The surface this nanobody covers is a mostly helical patch of an addiction module component from Rhizobiaceae, where leucines, alanines and an isoleucine lie among charged side chains.

Target sequence: MSTNPLISEPVDDFVSRLEAMTDDELFVIMNDLEKASEAAKGGAAEEILARIALTESEIERRYPGRLLAPYRDWKQRQPLL

Starting nanobody: EVQLVESGGGLVQPGGSLRLSCAASGFDLSRYTMSWVRQAPGKGLEWIGRIDPFGRLDYNPSLQSLVTISRDNSKNTLYLQMNSLRAEDTATYYCARGLFPFSFELAYWGQGTTVTVSS

Predicted complex (target, then binder):
């Protein structure tokens, strides 16, 4: 059984952490989850996708109606992975 | 690189049915929200519907009874089934991928496949 640090904590704790993050921290987590989603299989992939959905929801809560533009713009400023 | 290639368009008689395909490459189709959009000659884009990574479907209410979106993840392919076609369904049909897994912003588009409904 492999342990993925992006999904190792309970979901309620993850949601609480998201709410407390700065935008930069939130966007780093979102980017890491996207990369992990491409690599994961089975139940790990489903859990990663669920955490992506929660993270997109937190970004939308902070910036309603922006279609995640703040994350898109942050991502464009990052060096090539 | 992300690529989307639509196929299955052509000439069809009124009342007919057609299934369009969208072959995806460069990413796992099951990990992103995928959409179908159409554009009739001289008209704007009309959103048809989408399927998200969990397989949840959402349709344009005006088209919901006429279309079905599905995917075959083993073939990395998205489908659009259309029934009871009318002349007004003549359009170029595009598949598109969300910018992010659950986002509605469409960032990657195919080149389109043309459907002509004519006697």
């Amino acid at each position: 059984m492999s342990t993925n640090p992006l999904i190792s904590e309970p979901v309620d704790d993850f949601v609480s952490r998201l709410e407390a993050m700065t935008d930069d921290e939130l966007f780093v987590i979102m980017n890491d989850l996207e990369k992990a989603s491409e690599a994961a299989k089975g139940g790990a992939a489903e859990e990663i996708l669920a955490r992506i959905a929660l993270t997109e929801s937190e970004i939308e809560r902070r910036y309603p109606g922006r279609l995640l533009a703040p994350y898109r713009d942050w991502k464009q400023r990052q060096p090539l992975l | 690189e992300v690529q989307l290639v639509e196929s299955g368009g052509g000439l069809v008689q009124p009342g007919g049915s057609l299934r369009l395909s969208c072959a995806a490459s460069g990413f796992d189709l099951s990990r992103y929200t995928m959409s179908w959009v159409r554009q009739a000659p001289g008209k704007g884009l009309e959103w048809i519907g989408r399927i998200d990574p969990f397989g949840r479907l959402d349709y344009n209410p005006s088209l919901q009874s006429l279309v079905t979106i599905s995917r075959d993840n083993s073939k990395n392919t998205l489908y659009l089934q259309m029934n009871s076609l009318r002349a007004e369904d003549t359009a170029t049909y595009y598949c598109a991928r969300g910018l992010f897994p659950f986002s509605f912003e469409l960032a990657y588009w195919g080149q389109g496949t043309t459907v002509t409904v004519s006697s």

All structures and effects on binding described here are computed, not measured. Residues are numbered sequentially along each chain, without an antibody numbering scheme. Each mutant makes one change to the incumbent, the best binder so far, and that change is carried forward only if the modelled interface improves.

## Tryptophan at 100

Q: The binder's Phe100, in the CDR3 loop, rests against target Leu68, Tyr71 and Arg72. What happens with tryptophan in place of Phe100?

A: The modelled interface deteriorates sharply, and no reliable binding pose emerges. The larger double ring may be hard to accommodate in this loop.

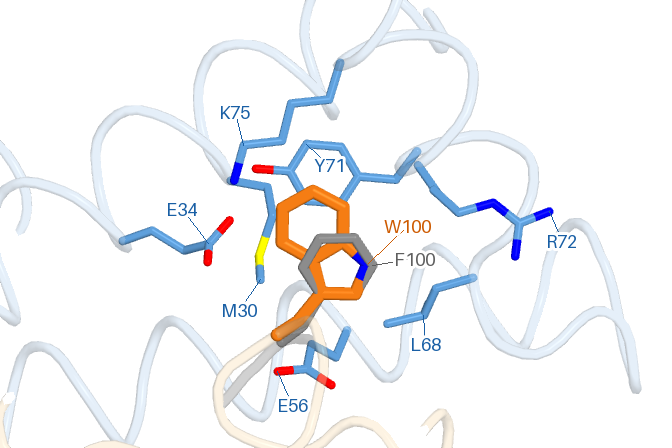
Tryptophan (orange) in place of Phe100 (gray), overlaid on the incumbent's pose, with target residues including Leu68, Tyr71 and Arg72 in blue. The close-ups each come from a single predicted structure, whose polar contacts are dashed; the description keeps to bonds found in a majority of the models.

## Proline at 104

Q: Phe104 in CDR3 makes no lasting contact with the target. Does proline in place of Phe104 matter?

A: Yes, the modelled interface improves, and this mutant becomes the incumbent. Pro104 lies against target Leu67. Besides adding that contact, proline restricts the backbone and may steady the loop.

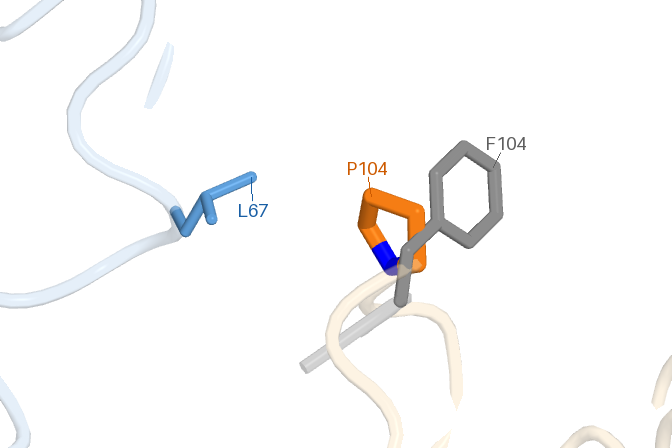
Proline in place of Phe104, with target Leu67.

## Tyrosine at 102

Q: CDR3's Phe102 nestles among target Leu49, Ile52, Ala53 and Glu56, and its backbone hydrogen-bonds to that glutamate. How does tyrosine in place of Phe102 fare?

A: There is a large deterioration in the modelled interface, and the binder cannot be placed with confidence. Tyrosine adds only a hydroxyl, which probably lacks room or a partner in this largely nonpolar spot.

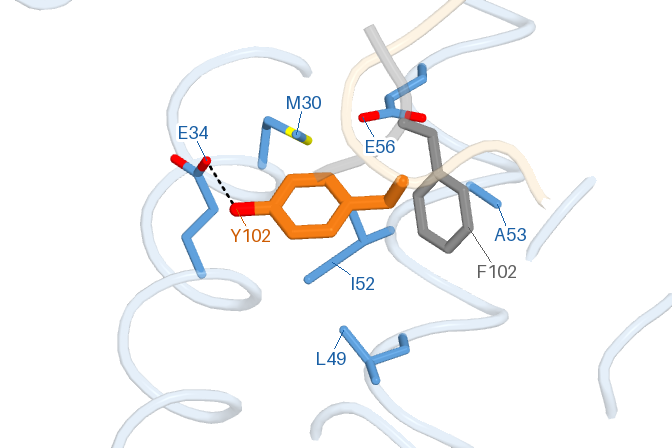
Tyrosine in place of Phe102, with target Leu49, Ile52, Ala53 and Glu56.

## Glutamate at 99

Q: In the incumbent, Leu99 of CDR3 only grazes target Arg72. What follows from glutamate in place of Leu99?

A: The modelled interface improves. Glu99 lies along Arg72 and forms a salt bridge with it, so an opposite charge seems to suit this neighbour better than a hydrocarbon does. The incumbent now carries Glu99 and Pro104.

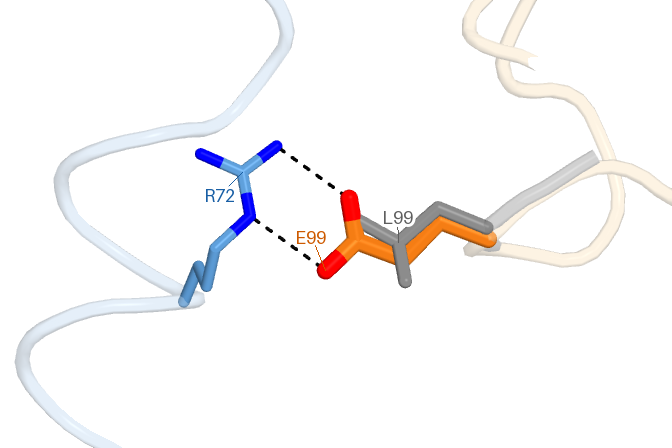
Glutamate in place of Leu99, with target Arg72.

## Glycine at 103

Q: Ser103 in CDR3 hydrogen-bonds through its backbone to target Glu56. What does glycine in place of Ser103 do?

A: It leaves the modelled interface essentially unchanged, so serine stays. Glycine makes the same backbone bond, which suggests that the serine side chain contributes little.

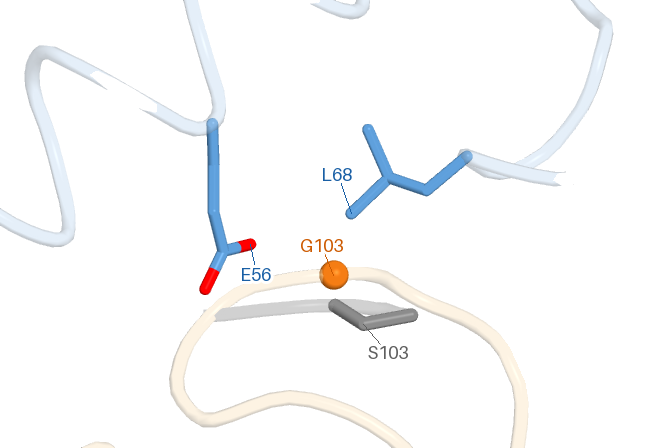
Glycine in place of Ser103, with target Glu56 and Leu68.

## Glutamate at 54

Q: Over in CDR2, Phe54 covers target Leu49 and Ala50. What is the effect of glutamate in place of Phe54?

A: The modelled interface deteriorates severely, leaving the pose uncertain. A carboxylate is costly to remove from water, and these nonpolar residues probably offer it nothing in return.

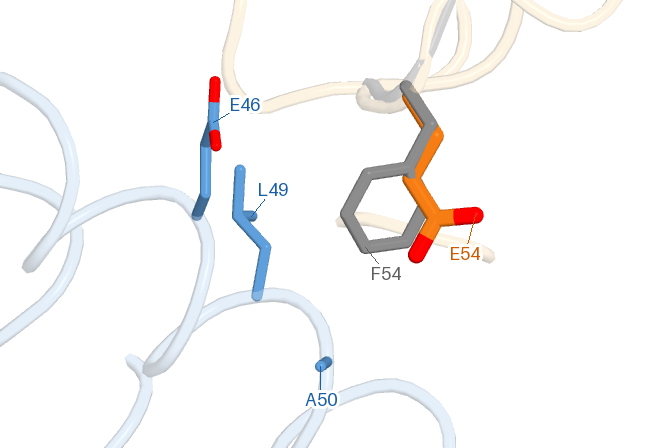
Glutamate in place of Phe54, overlaid on the incumbent's pose, with target Glu46, Leu49 and Ala50.

## Phenylalanine at 101

Q: Pro101 of CDR3 sits against target Glu34 and Ile52. How does phenylalanine in place of Pro101 compare?

A: With this change the modelled interface deteriorates greatly. Phe101 touches target Ser37, Leu49 and Ile52 and makes a backbone hydrogen bond to Glu56, but the binder's Arg31 loses its bond to the backbone of target Ala40. The bulky ring may shift the binder, at a cost the new contacts cannot repay.

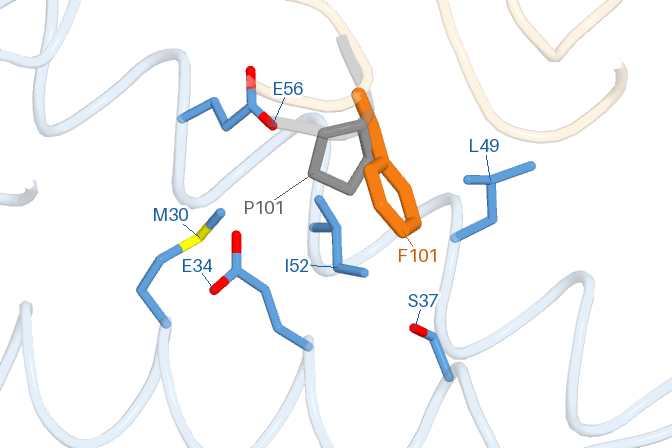
Phenylalanine in place of Pro101, with target Glu34, Ser37, Leu49 and Ile52.

## Glutamate at 31

Q: Arg31 in CDR1 hydrogen-bonds to the target backbone at Ser37 and Ala40 and leans on Leu49. What comes of glutamate in place of Arg31?

A: A steep deterioration of the modelled interface follows, with no dependable pose. Arginine can donate hydrogen bonds to backbone carbonyls and glutamate cannot, which likely accounts for the loss.

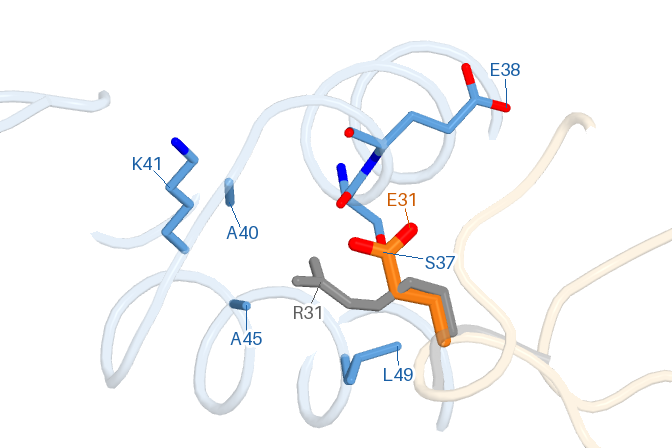
Glutamate in place of Arg31, overlaid on the incumbent's pose, with target Ser37, Ala40 and Leu49.

## Tyrosine at 105

Q: CDR3's Glu105 forms a salt bridge with target Arg72 in the starting design, but in the incumbent merely brushes target Leu67. Does tyrosine in place of Glu105 make a difference?

A: The modelled interface holds about level, and Glu105 is retained. Tyrosine settles against Leu67, but that contact apparently adds little.

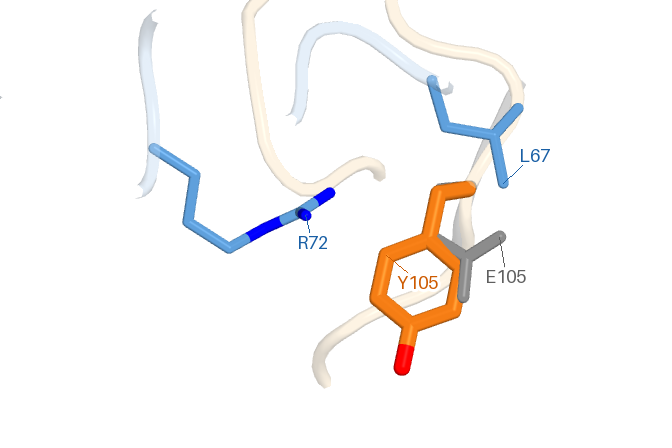
Tyrosine in place of Glu105, with target Leu67 and Arg72.

## Tryptophan at 102

Q: The binder's Phe102 meets target Leu49, Ile52, Ala53 and Glu56. What about tryptophan in place of Phe102?

A: The modelled interface deteriorates drastically, and no convincing arrangement of the complex appears. Being aromatic is not enough here, probably because the space suits only a smaller ring.

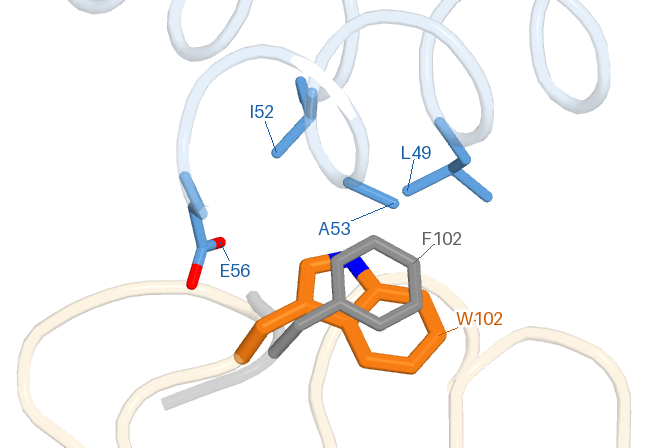
Tryptophan in place of Phe102, overlaid on the incumbent's pose, with target Leu49, Ile52, Ala53 and Glu56.

## Tyrosine at 100

Q: The incumbent's Phe100 contacts target Leu68, Tyr71 and Arg72. Where does tyrosine in place of Phe100 lead?

A: It leads to a large deterioration of the modelled interface. Tyr100 keeps Leu68 and Tyr71 but trades Arg72 for target Met30. Accommodating the hydroxyl may push the ring into a poorer position.

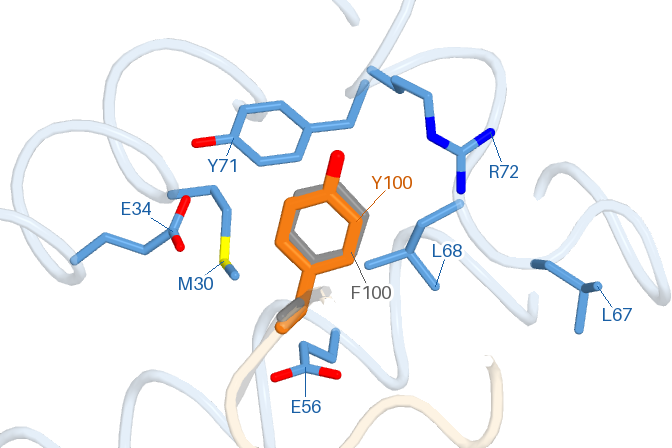
Tyrosine in place of Phe100, with target Met30, Leu68, Tyr71 and Arg72.

## Serine at 31

Q: The binder's Arg31 reaches target Leu49 and the backbone of Ser37 and Ala40. What happens with serine in place of Arg31?

A: The modelled interface deteriorates sharply, and the binder's placement becomes doubtful. Since neutral serine also fares badly, glutamate's negative charge is unlikely to be the whole story. The site seems to need arginine's reach and hydrogen-bond donors.

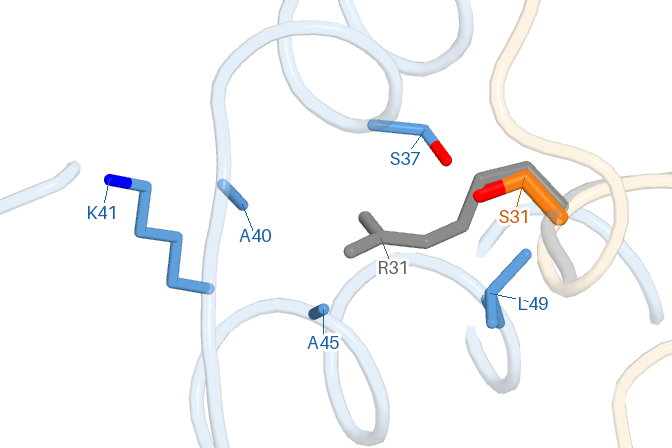
Serine in place of Arg31, overlaid on the incumbent's pose, with target Ser37, Ala40 and Leu49.

## Glutamine at 101

Q: The binder's Pro101 touches target Glu34 and Ile52. How does glutamine in place of Pro101 fare?

A: The modelled interface deteriorates, though less than with phenylalanine. Gln101 keeps both contacts, hydrogen-bonds to Glu34 and adds a backbone bond to target Glu56. The contacts do not explain the decline; the loss of proline's rigidity might.

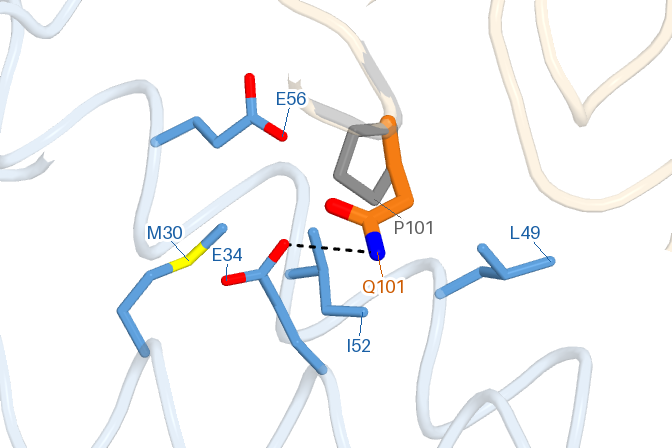
Glutamine in place of Pro101, with target Glu34, Ile52 and Glu56.

## Lysine at 102

Q: The target residues around the binder's Phe102 are Leu49, Ile52, Ala53 and the acidic Glu56. What does lysine in place of Phe102 do?

A: Deterioration of the modelled interface is severe, and no trustworthy pose results. Any attraction to Glu56 is probably outweighed by burying a charge among nonpolar side chains.

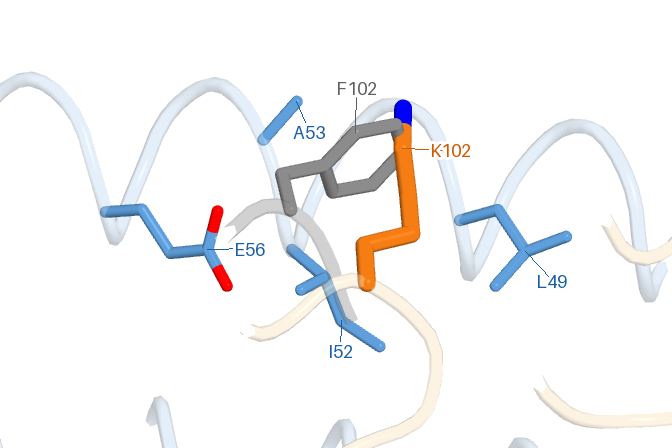
Lysine in place of Phe102, with target Leu49, Ile52, Ala53 and Glu56.

## Lysine at 103

Q: The binder's Ser103 holds target Glu56 through a backbone hydrogen bond. What follows from lysine in place of Ser103?

A: The modelled interface deteriorates greatly. Yet Lys103 keeps the bond, lies against target Glu56 and Leu68, and forms a salt bridge with Glu60. These gains leave the result unexplained, although a long side chain could crowd the loop where serine and glycine do not.

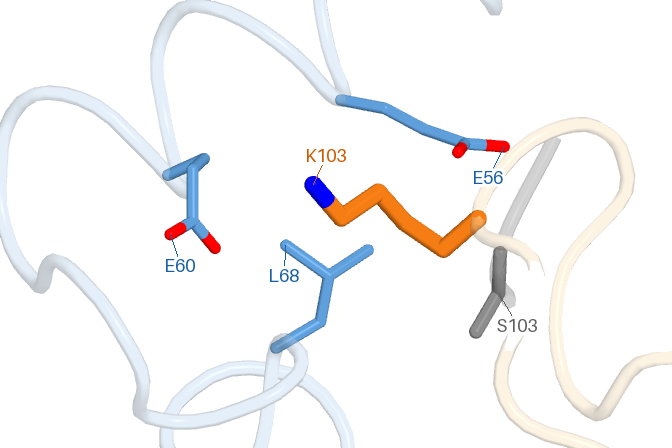
Lysine in place of Ser103, with target Glu56, Glu60 and Leu68.

## Methionine at 102

Q: The ring of the binder's Phe102 spans target Leu49, Ile52, Ala53 and Glu56. How does methionine in place of Phe102 compare?

A: The modelled interface deteriorates, but less than with tyrosine, tryptophan or lysine. Met102 loses Ile52 while preserving the other contacts and the backbone bond to Glu56. A flexible nonpolar chain seems to suit the chemistry without filling the space as well.

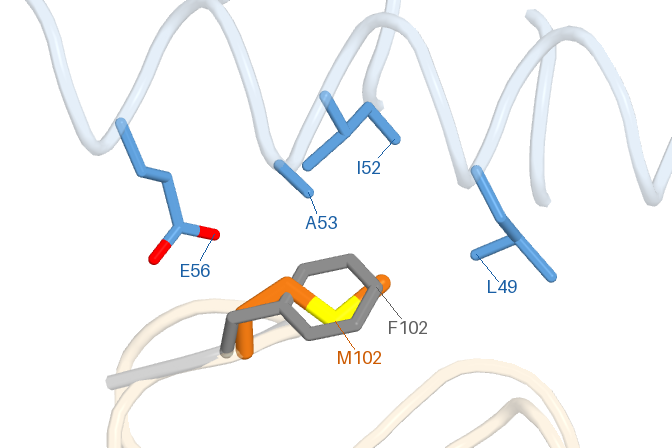
Methionine in place of Phe102, with target Leu49, Ile52, Ala53 and Glu56.

## Tryptophan at 100, beside Glu99

Q: With Glu99 and Pro104 in the binder, Phe100 still rests on target Leu68, Tyr71 and Arg72. What does tryptophan in place of Phe100 do in this setting?

A: The modelled interface deteriorates, less steeply than before. Trp100 keeps those contacts and reaches target Glu34 and Lys75, while the binder's Pro101 loses touch with Glu34. The larger ring may be displacing its neighbour, and the milder penalty suggests that a change's cost depends on the surrounding loop.

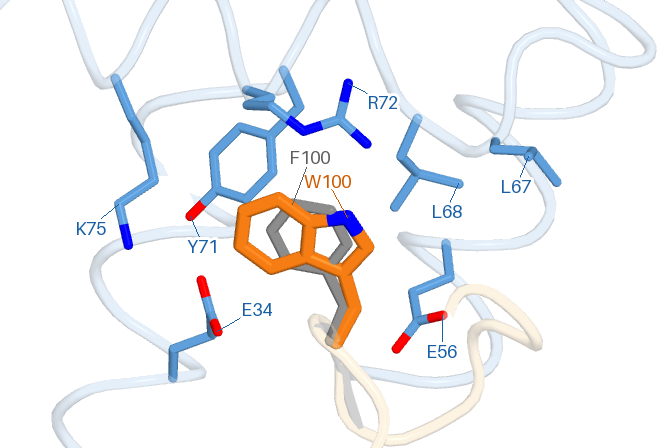
Tryptophan in place of Phe100, with target Glu34, Leu68, Tyr71, Arg72 and Lys75.

## What the predictions favor

The best design has glutamate in place of Leu99 and proline in place of Phe104. Its modelled interface improves greatly on the start and is predicted with moderate confidence.

Final nanobody: EVQLVESGGGLVQPGGSLRLSCAASGFDLSRYTMSWVRQAPGKGLEWIGRIDPFGRLDYNPSLQSLVTISRDNSKNTLYLQMNSLRAEDTATYYCARGEFPFSPELAYWGQGTTVTVSS

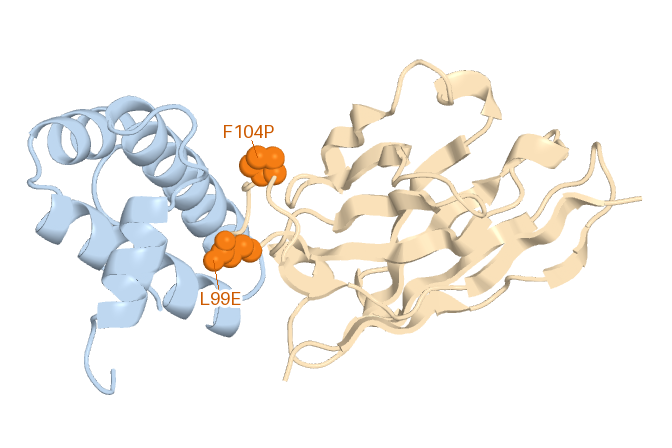
The final complex, with the target pale blue, the binder pale orange, and the side chains of binder Glu99 and Pro104 as orange spheres.

The predictions favor a binder with three phenylalanines: Phe54 on target Leu49 and Ala50, Phe100 against target Leu68, Tyr71 and Arg72, and Phe102 on the target patch around Ile52 and Ala53. Polar contacts complete the interface, with binder Arg31 reaching the target backbone, binder Glu99 pairing with target Arg72, and the binder's backbone at 102 and 103 bonding to target Glu56.

Within CDR3, they also favor proline at 101 and 104 and a small residue at 103, while 105 accepts glutamate or tyrosine. They argue against larger or hydroxyl-bearing rings at 100 and 102, glutamate at 54, lysine at 102 or 103, and shorter replacements for Arg31. On this surface, extra contacts alone are a poor guide to predicted binding, and the fit of each side chain appears to count for more.